A nanobody against the RelE toxin

An arginine on the first strand of RelE offers a binder two kinds of surface: a positively charged tip and a long, partly nonpolar stem. The target is this addiction module toxin from Alphaproteobacteria, and the binder is a nanobody. All structures and outcomes here come from computational prediction, so real binding may differ.

Target sequence: MPWRVRFEERAKKDMKRIGSVDRERIARFIRDRIVNRSDPREIGEALAGPFSGYWKYRIGDYRIIAAIEDEVVTVVVVRIGNRREVYR

Starting nanobody: QVQLVESGGGLVQAGGSLRLSCAASGFTVSDAEIWWYRQAPGKEREWVAAIYDVGDLTWYADSVKGRFTISRDNAKNTVYLQMNSLKPEDTAVYYCNVLASGRGGRSREYWGQGTQVTVSA

Backbone model:
Amino acid sequence: MPWRVRFEERAKKDMKRIGSVDRERIARFIRDRIVNRSDPREIGEALAGPFSGYWKYRIGDYRIIAAIEDEVVTVVVVRIGNRREVYR
Amino acid sequence: QVQLVESGGGLVQAGGSLRLSCAASGFTVSDAEIWWYRQAPGKEREWVAAIYDVGDLTWYADSVKGRFTISRDNAKNTVYLQMNSLKPEDTAVYYCNVLASGRGGRSREYWGQGTQVTVSA
């Protein structure tokens, strides 16, 4: 059974600013690589310090920042952007 | 308030088709992750199909791939499950489910009350 995915409001706004081709590529990456596995952390990078508890994923020039909610088997996407924008 | 109401179930012969509807209120279906589940008597609830709120992203359990199609109609705030080539093993109560932000910002699942699908041999 795949993990669920939910987008927080800022991540939805981030996606709307991205062109349709890249939006589709990002959505397919989330489905095929992040949530279609037993542990979505396997291909992610845990963040530390003030971002402790969040995970980062890379798709070309884009970055996905997410929280992982084990109790509801859900990846919560909080930010999506290029490497210059995602940390703002 | 988030509410989901399933409809369109019924009795159908094997090889037939049904279209289930999940009418939503309290949120916009284009902004939400909507999944279909089913539960046969004496069995665990199983995932069937999903449609996400970003991209043209859908996917299906292996047991229904190629036979079922999930879609949404944003004007009617409704998600559909088109079920073709039905088999007796598809007999179950079908539920739609939305994942939204709940108390404290944590994700929370909301369920409909279900619609019965019965496929006769």
């Amino acid at each position: 059974m795949p993990w669920r995915v939910r987008f927080e409001e800022r991540a939805k706004k981030d996606m709307k600013r991205i062109g349709s081709v890249d939006r589709e590529r990002i959505a397919r990456f989330i489905r095929d690589r992040i949530v279609n596995r037993s542990d979505p952390r396997e291909i992610g990078e845990a963040l530390a310090g003030p971002f402790s508890g969040y995970w980062k994923y890379r798709i070309g020039d884009y970055r996905i920042i997410a929280a992982i909610e084990d109790e509801v088997v859900t990846v919560v996407v909080v930010r999506i952007g290029n490497r210059r924008e995602v940390y703002r | 308030q988030v509410q989901l109401v399933e409809s369109g179930g019924g009795l159908v012969q094997a090889g037939g088709s049904l279209r289930l509807s999940c009418a939503a209120s309290g949120f916009t279906v284009s902004d939400a992750e909507i999944w279909w589940y089913r539960q046969a008597p004496g069995k665990e609830r199983e995932w069937v199909a999903a449609i996400y709120d970003v991209g043209d992203l859908t996917w299906y359990a292996d047991s229904v791939k190629g036979r079922f199609t999930i879609s949404r109609d944003n004007a009617k705030n409704t998600v559909y499950l088109q079920m073709n080539s039905l088999k007796p093993e598809d007999t179950a109560v079908y539920y739609c489910n939305v994942l939204a932000s709940g108390r404290g910002g944590r994700s929370r699942e909301y369920w409909g009350q279900g619609t019965q699908v019965t496929v006769s041999a």

Residues are numbered sequentially along each chain, without an antibody numbering scheme. In the starting model, the binder's W35, N97, L99 and E109 gather around that arginine, the target's R4. Of the binder's three recognition loops, CDR1 meets the target's first strand and K12, CDR2 reaches the helical residues M15, A27 and R31, and CDR3 lies across strands bearing R4, R6, E69 and T74. Each variant is made from and compared with the reference, the best design so far.

1. E33→T changes a CDR1 glutamate that rests against the target's R6 and hydrogen bonds to the backbone of F7. Predicted binding is about the same, and the reference stays. Threonine bonds to the target's V5 backbone instead, perhaps an even trade. Elsewhere, the binder's W47 meets the target's R4, while its R106 loses a salt bridge to the target's E71.

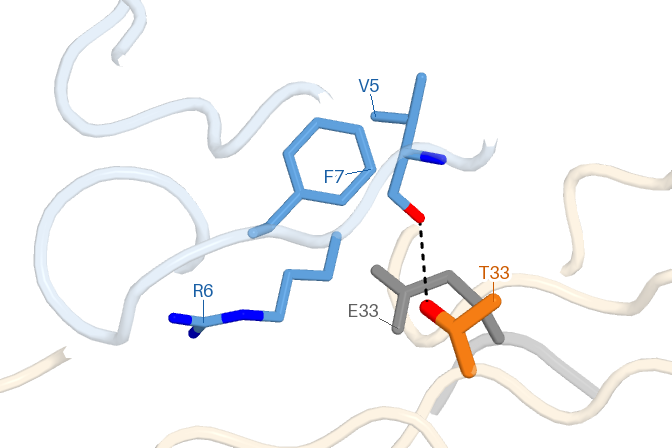
E33→T near the target's V5, R6 and F7, with the old side chain gray, the new one orange and target residues blue. Throughout, dashed lines are the polar contacts of just the one model drawn; the text counts only contacts that most of the models share.

2. L99→D puts a carboxylate in CDR3 where leucine lies against the target's R4, R6 and T74. The variant ranks worse and is dropped. It has no reliably modelled position on the target. Although arginines are nearby, their stems probably suit leucine's nonpolar shape better than a short, charged group.

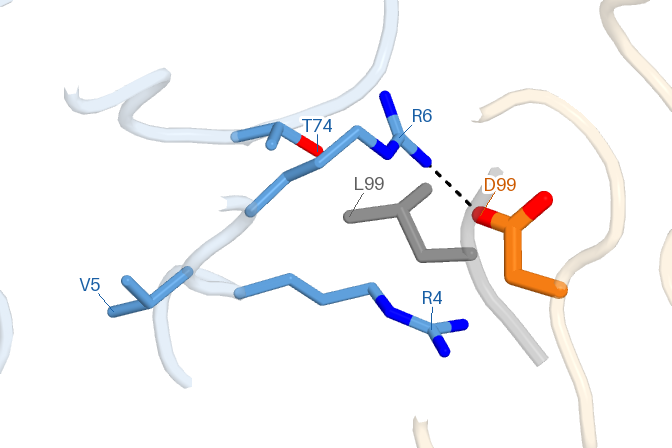
L99→D with the target's R4, V5, R6 and T74.

3. L57→F/S101→R alters a CDR2 leucine touching the target's A27 and a CDR3 serine that grazes R6. The pair is predicted to improve binding and becomes the reference. F57 spreads over the target's M15, R23, E24 and A27, while R101 lies against R6 and forms a salt bridge with E8. Broader packing and a new charge pair could both help, but this variant cannot separate them.

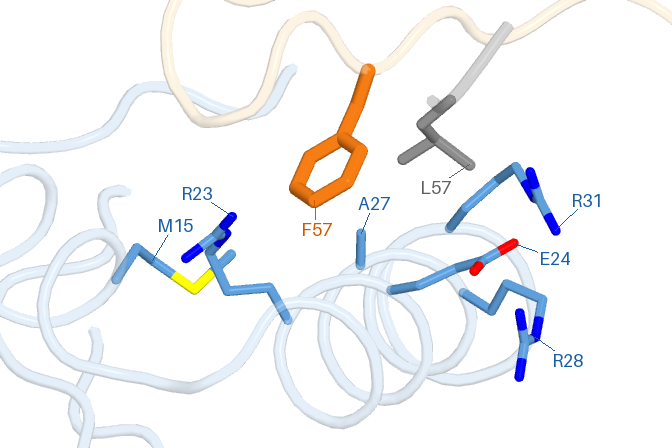
L57→F among the target's M15, R23, E24 and A27.

4. L99→T shortens the leucine that contacts the target's R4, R6 and T74. Predicted binding is much weaker, so leucine stays. The model cannot place this variant with confidence. Threonine is uncharged, which suggests that losing leucine's reach and nonpolar surface is costly in itself.

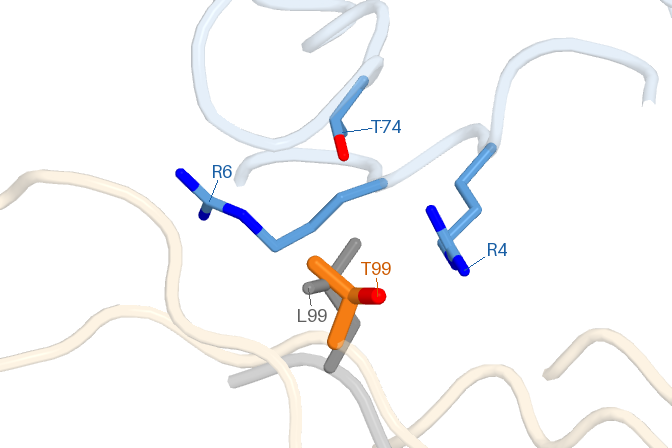
L99→T beside the target's R4, R6 and T74.

5. L99→E offers a longer acidic side chain to the same target patch of R4, R6 and T74. This variant ranks far worse and is discarded. Its placement is uncertain, so no salt bridge can be claimed. A possible charge pair apparently does not repay the cost of pulling a carboxylate out of water.

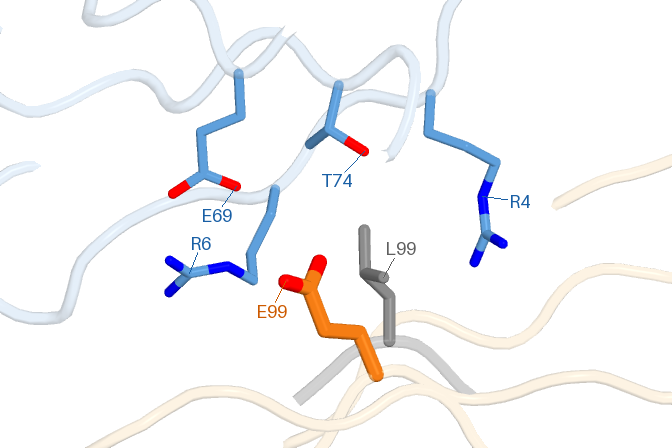
L99→E laid onto the reference pose, with the target's R4, R6, E69 and T74.

6. Y52→H/S107→R changes two loops. In CDR2, Y52 contacts the target's V5 and F7 and hydrogen bonds to the V5 backbone; in CDR3, S107 hydrogen bonds to the target's R6 and E69. Together the mutations are predicted to impair binding, and neither is kept. No dependable pose emerges. Histidine may pack less well, or arginine may crowd and repel the target's R6.

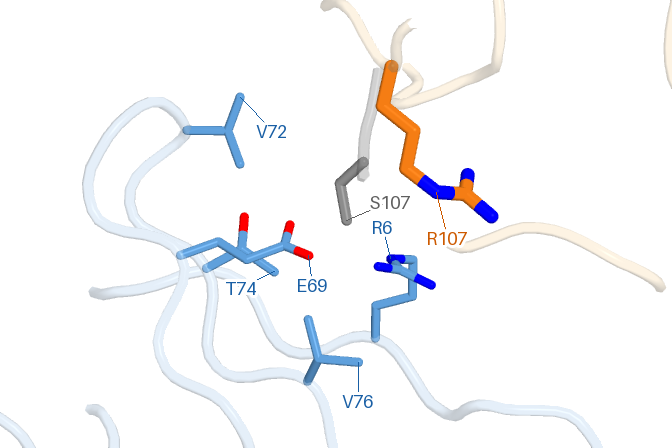
S107→R near the target's R6, E69, V72, T74 and V76.

7. N97→L replaces a CDR3 asparagine that hydrogen bonds to the target's R4. Predicted binding is stronger, and the mutation joins the reference. Leucine now lies against R4, and the binder's E109 gains contact with the target's V72, though the binder's L99 and G105 lose contacts with R6. Covering the stem of R4 seems to be worth more than the hydrogen bond.

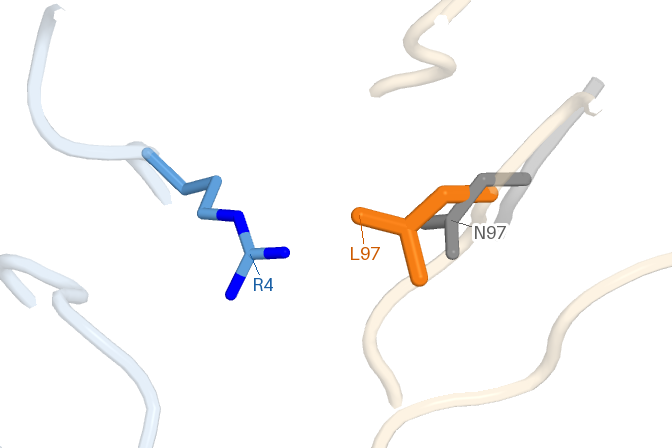
N97→L next to the target's R4.

8. Y52→I swaps the CDR2 tyrosine, which in the current reference rests on the target's F7, for a branched aliphatic residue. The variant ranks far better and becomes the reference. Isoleucine keeps the F7 contact, and the binder's L99 now reaches the target's V72. These modest changes do not explain so large a gain; a compact, wholly nonpolar side chain may let the surfaces settle together.

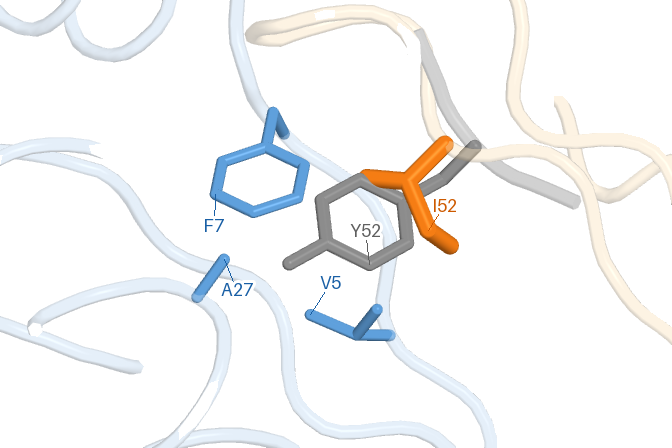
Y52→I with the target's V5, F7 and A27.

9. G105→S adds a small side chain to a CDR3 position that only brushes the target's R6 and E69. The ranking is essentially unchanged, and glycine stays. Serine is just as peripheral, so it probably has little to gain or disturb.

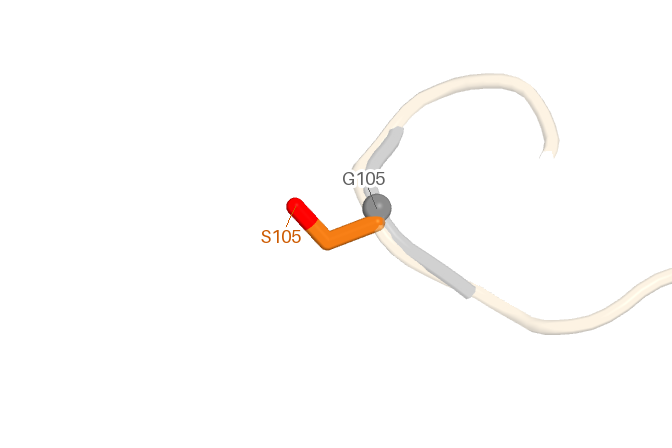
G105→S, with no target residue close enough to be drawn.

10. L99→F enlarges the leucine that now sits against the target's R4, V72 and T74. The mutation is predicted to impair binding severely and is rejected. The model finds no convincing arrangement for the complex. Since phenylalanine is also hydrophobic, this position appears to need leucine's size and shape as well as its chemistry.

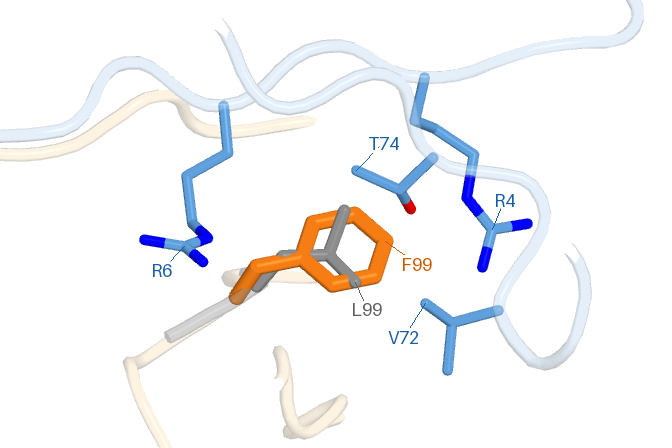
L99→F among the target's R4, R6, V72 and T74.

11. W35→F/R101→K trims a CDR1 tryptophan that covers the target's M1, R4 and V5, and exchanges the CDR3 arginine paired with E8. Predicted binding is weaker, so both original residues stay. Lysine preserves the salt bridge, but F35 no longer reaches the target's V5, and the binder's L99 loses the target's V72. The smaller ring is a plausible cause, though neither mutation is tested alone.

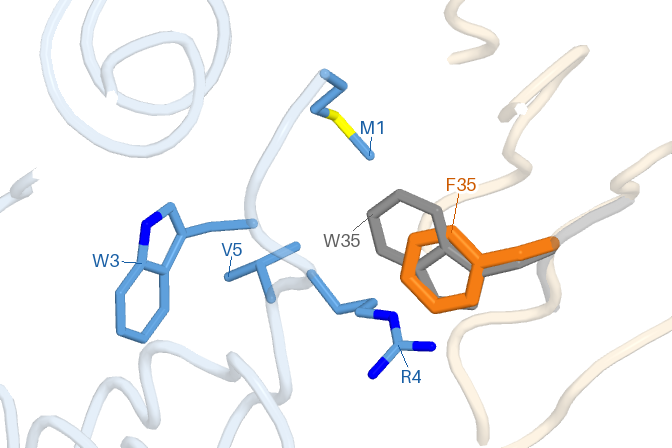
W35→F against the target's M1, W3, R4 and V5.

12. S107→D places a charge where the CDR3 serine hydrogen bonds to the target's R6 and E69. It ranks worse and is not carried forward. Aspartate forms a salt bridge with R6 but sits close to the negative E69, and the binder's R101 ends up near the positive R6. A small neutral hydroxyl can probably serve both target residues, whereas either charge would repel one of them.

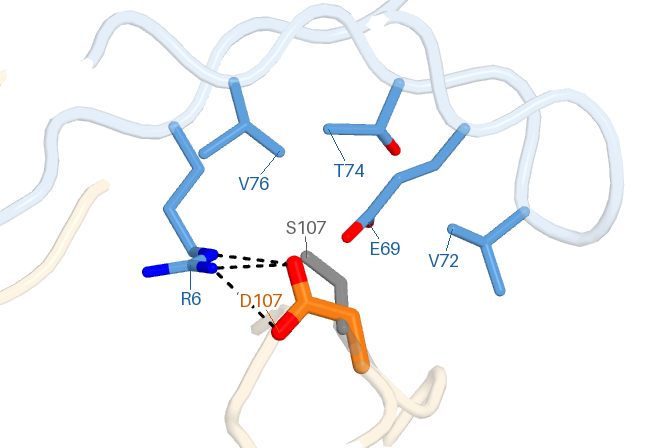
S107→D with the target's R6, E69 and neighboring strand residues.

13. F57→M/W59→L removes two CDR2 rings: F57 lies on the target's R23, E24 and A27, and W59 on M1, V5 and R31. Predicted binding is far weaker, and the reference stands. M57 shifts to the target's A27, I30 and R31, and L59 meets R31 and V35. The binder's Y37 picks up the target's M1, but its D53 and V54 lose the target's K12, including a salt bridge from D53. The rings may jointly hold the loop in place; their separate shares are unknown.

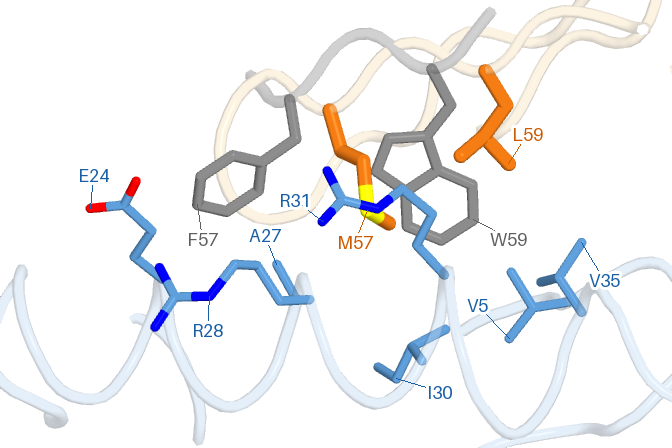
F57→M/W59→L near the target's V5, E24, A27, I30, R31 and V35.

14. D31→G strips the side chain from a CDR1 residue whose backbone hydrogen bonds to the target's K12. This makes little difference to predicted binding, and aspartate is retained. The bond survives, although the binder's D53 packs less against K12. A contact made through the backbone presumably asks little of the side chain.

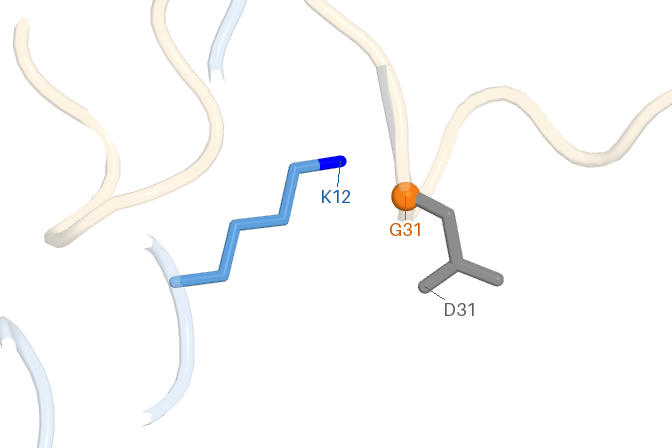
D31→G beside the target's K12.

15. V54→P changes a CDR2 valine nestled against the target's F7, K12 and M15. The variant ranks about level with the reference, which stays. Proline keeps only the M15 contact, and the binder's L99 loses the target's V72. A new salt bridge from the binder's E33 to the target's K12 may offset these losses.

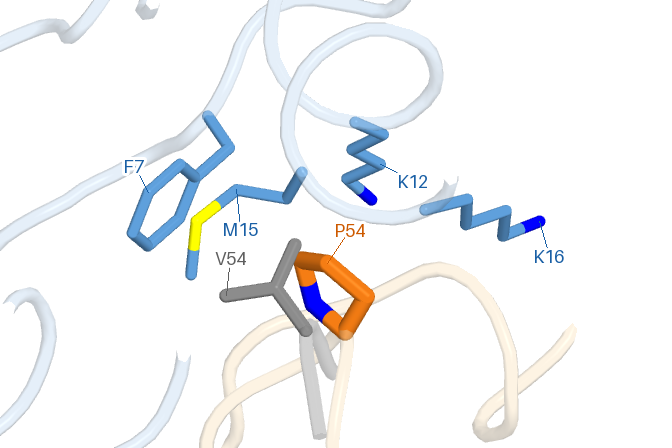
V54→P with the target's F7, K12, M15 and K16.

16. F57→L restores the starting residue where phenylalanine covers the target's R23, E24 and A27. The reversal is predicted to impair binding, so phenylalanine stays. Leucine touches the target's A27 and R28. The binder's V54, T58 and W59 gain contacts along this helical region, but its E33 and I52 lose their hold on the target's F7, and its D53 packs less against K12. This single mutation supports a contribution from the ring itself, probably through broad packing that keeps CDR2 seated.

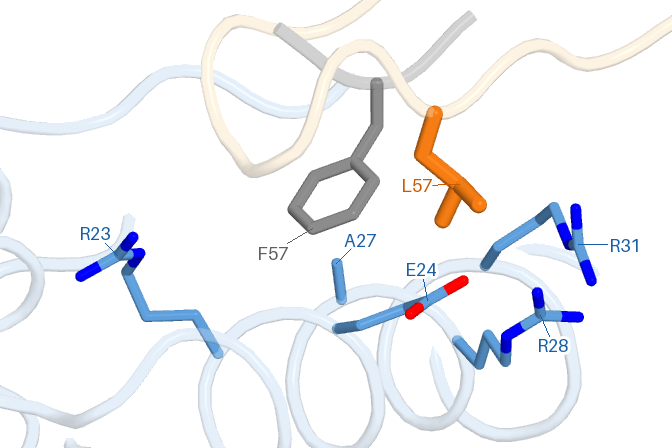
F57→L along the target's R23, E24, A27, R28 and R31.

17. E33→Y/R106→P replaces the CDR1 glutamate that contacts the target's F7 and bonds to its backbone, along with a CDR3 arginine at the fringe of E69 and E71. The pair ranks much worse and is set aside. Y33 keeps the backbone bond and touches the target's R6, F7 and K12, while P106 remains marginal and the binder's L99 loses the target's V72. The contacts offer no clear explanation; tyrosine's bulk or proline's constraint on the loop could be responsible.

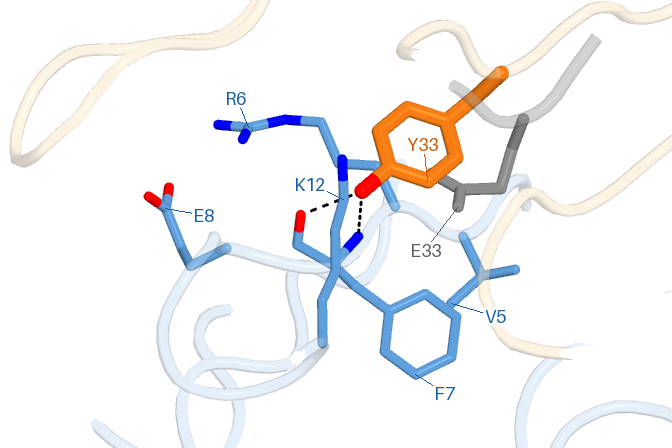
E33→Y near the target's R6, F7 and K12.

18. W35→D/L99→Q puts polar residues in place of the tryptophan on the target's M1, R4 and V5 and the leucine on R4, V72 and T74. Predicted binding weakens sharply, and the reference is kept. The variant's position on the target is unresolved. Both mutations remove nonpolar cover from R4, a likely cost that cannot be divided between them.

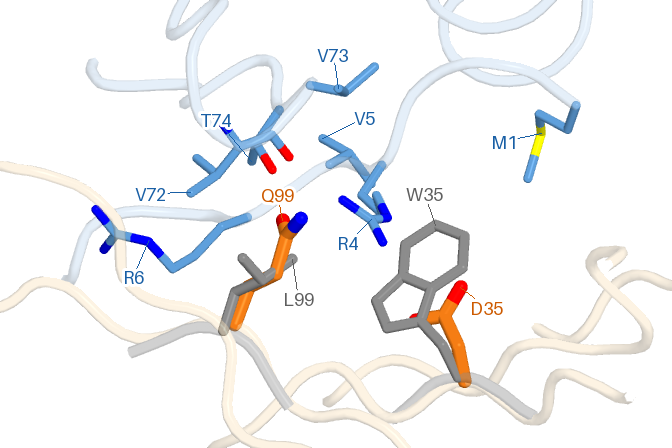
W35→D/L99→Q laid onto the reference pose, with the target's M1, R4, V5, V72 and T74.

The best design is the reference established by variant 8, carrying Y52→I/L57→F/N97→L/S101→R. It ranks far better than the starting nanobody, and its interface is modelled with confidence.

Final nanobody: QVQLVESGGGLVQAGGSLRLSCAASGFTVSDAEIWWYRQAPGKEREWVAAIIDVGDFTWYADSVKGRFTISRDNAKNTVYLQMNSLKPEDTAVYYCLVLARGRGGRSREYWGQGTQVTVSA

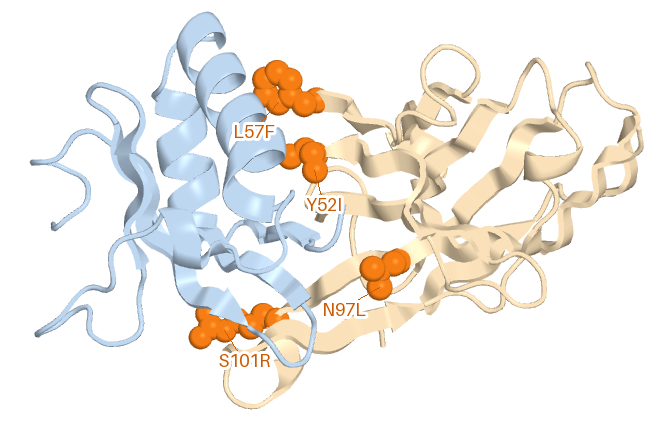
The final complex, with the target pale blue, the binder pale orange and side chains that differ from the start shown as orange spheres.

The predictions favor a binder that surrounds the target's R4 with well-fitted nonpolar side chains. The binder's W35, L97 and L99 supply that surface, while its Y37 and E109 provide a hydrogen bond and a salt bridge. Position 99 looks especially strict, as acidic, small polar and aromatic replacements all rank below leucine.

In CDR2, the predictions favor compact isoleucine at 52 against the target's F7, and phenylalanine at 57 across R23, E24 and A27. The binder's W59 bridges the target's M1, V5 and R31, although its role is tested only in a pair. In CDR3, neutral serine suits 107, between the target's R6 and E69. The binder's R101 pairs with the target's E8, but its separate benefit is unproven. Binder positions 31, 33, 54 and 105 each tolerate the single substitution tried.

The changes to avoid, on these predictions, are reshaping the binder's L99, shrinking its aromatic side chains at 35, 57 and 59, and adding charge at 99 or 107 simply because an opposite charge lies nearby.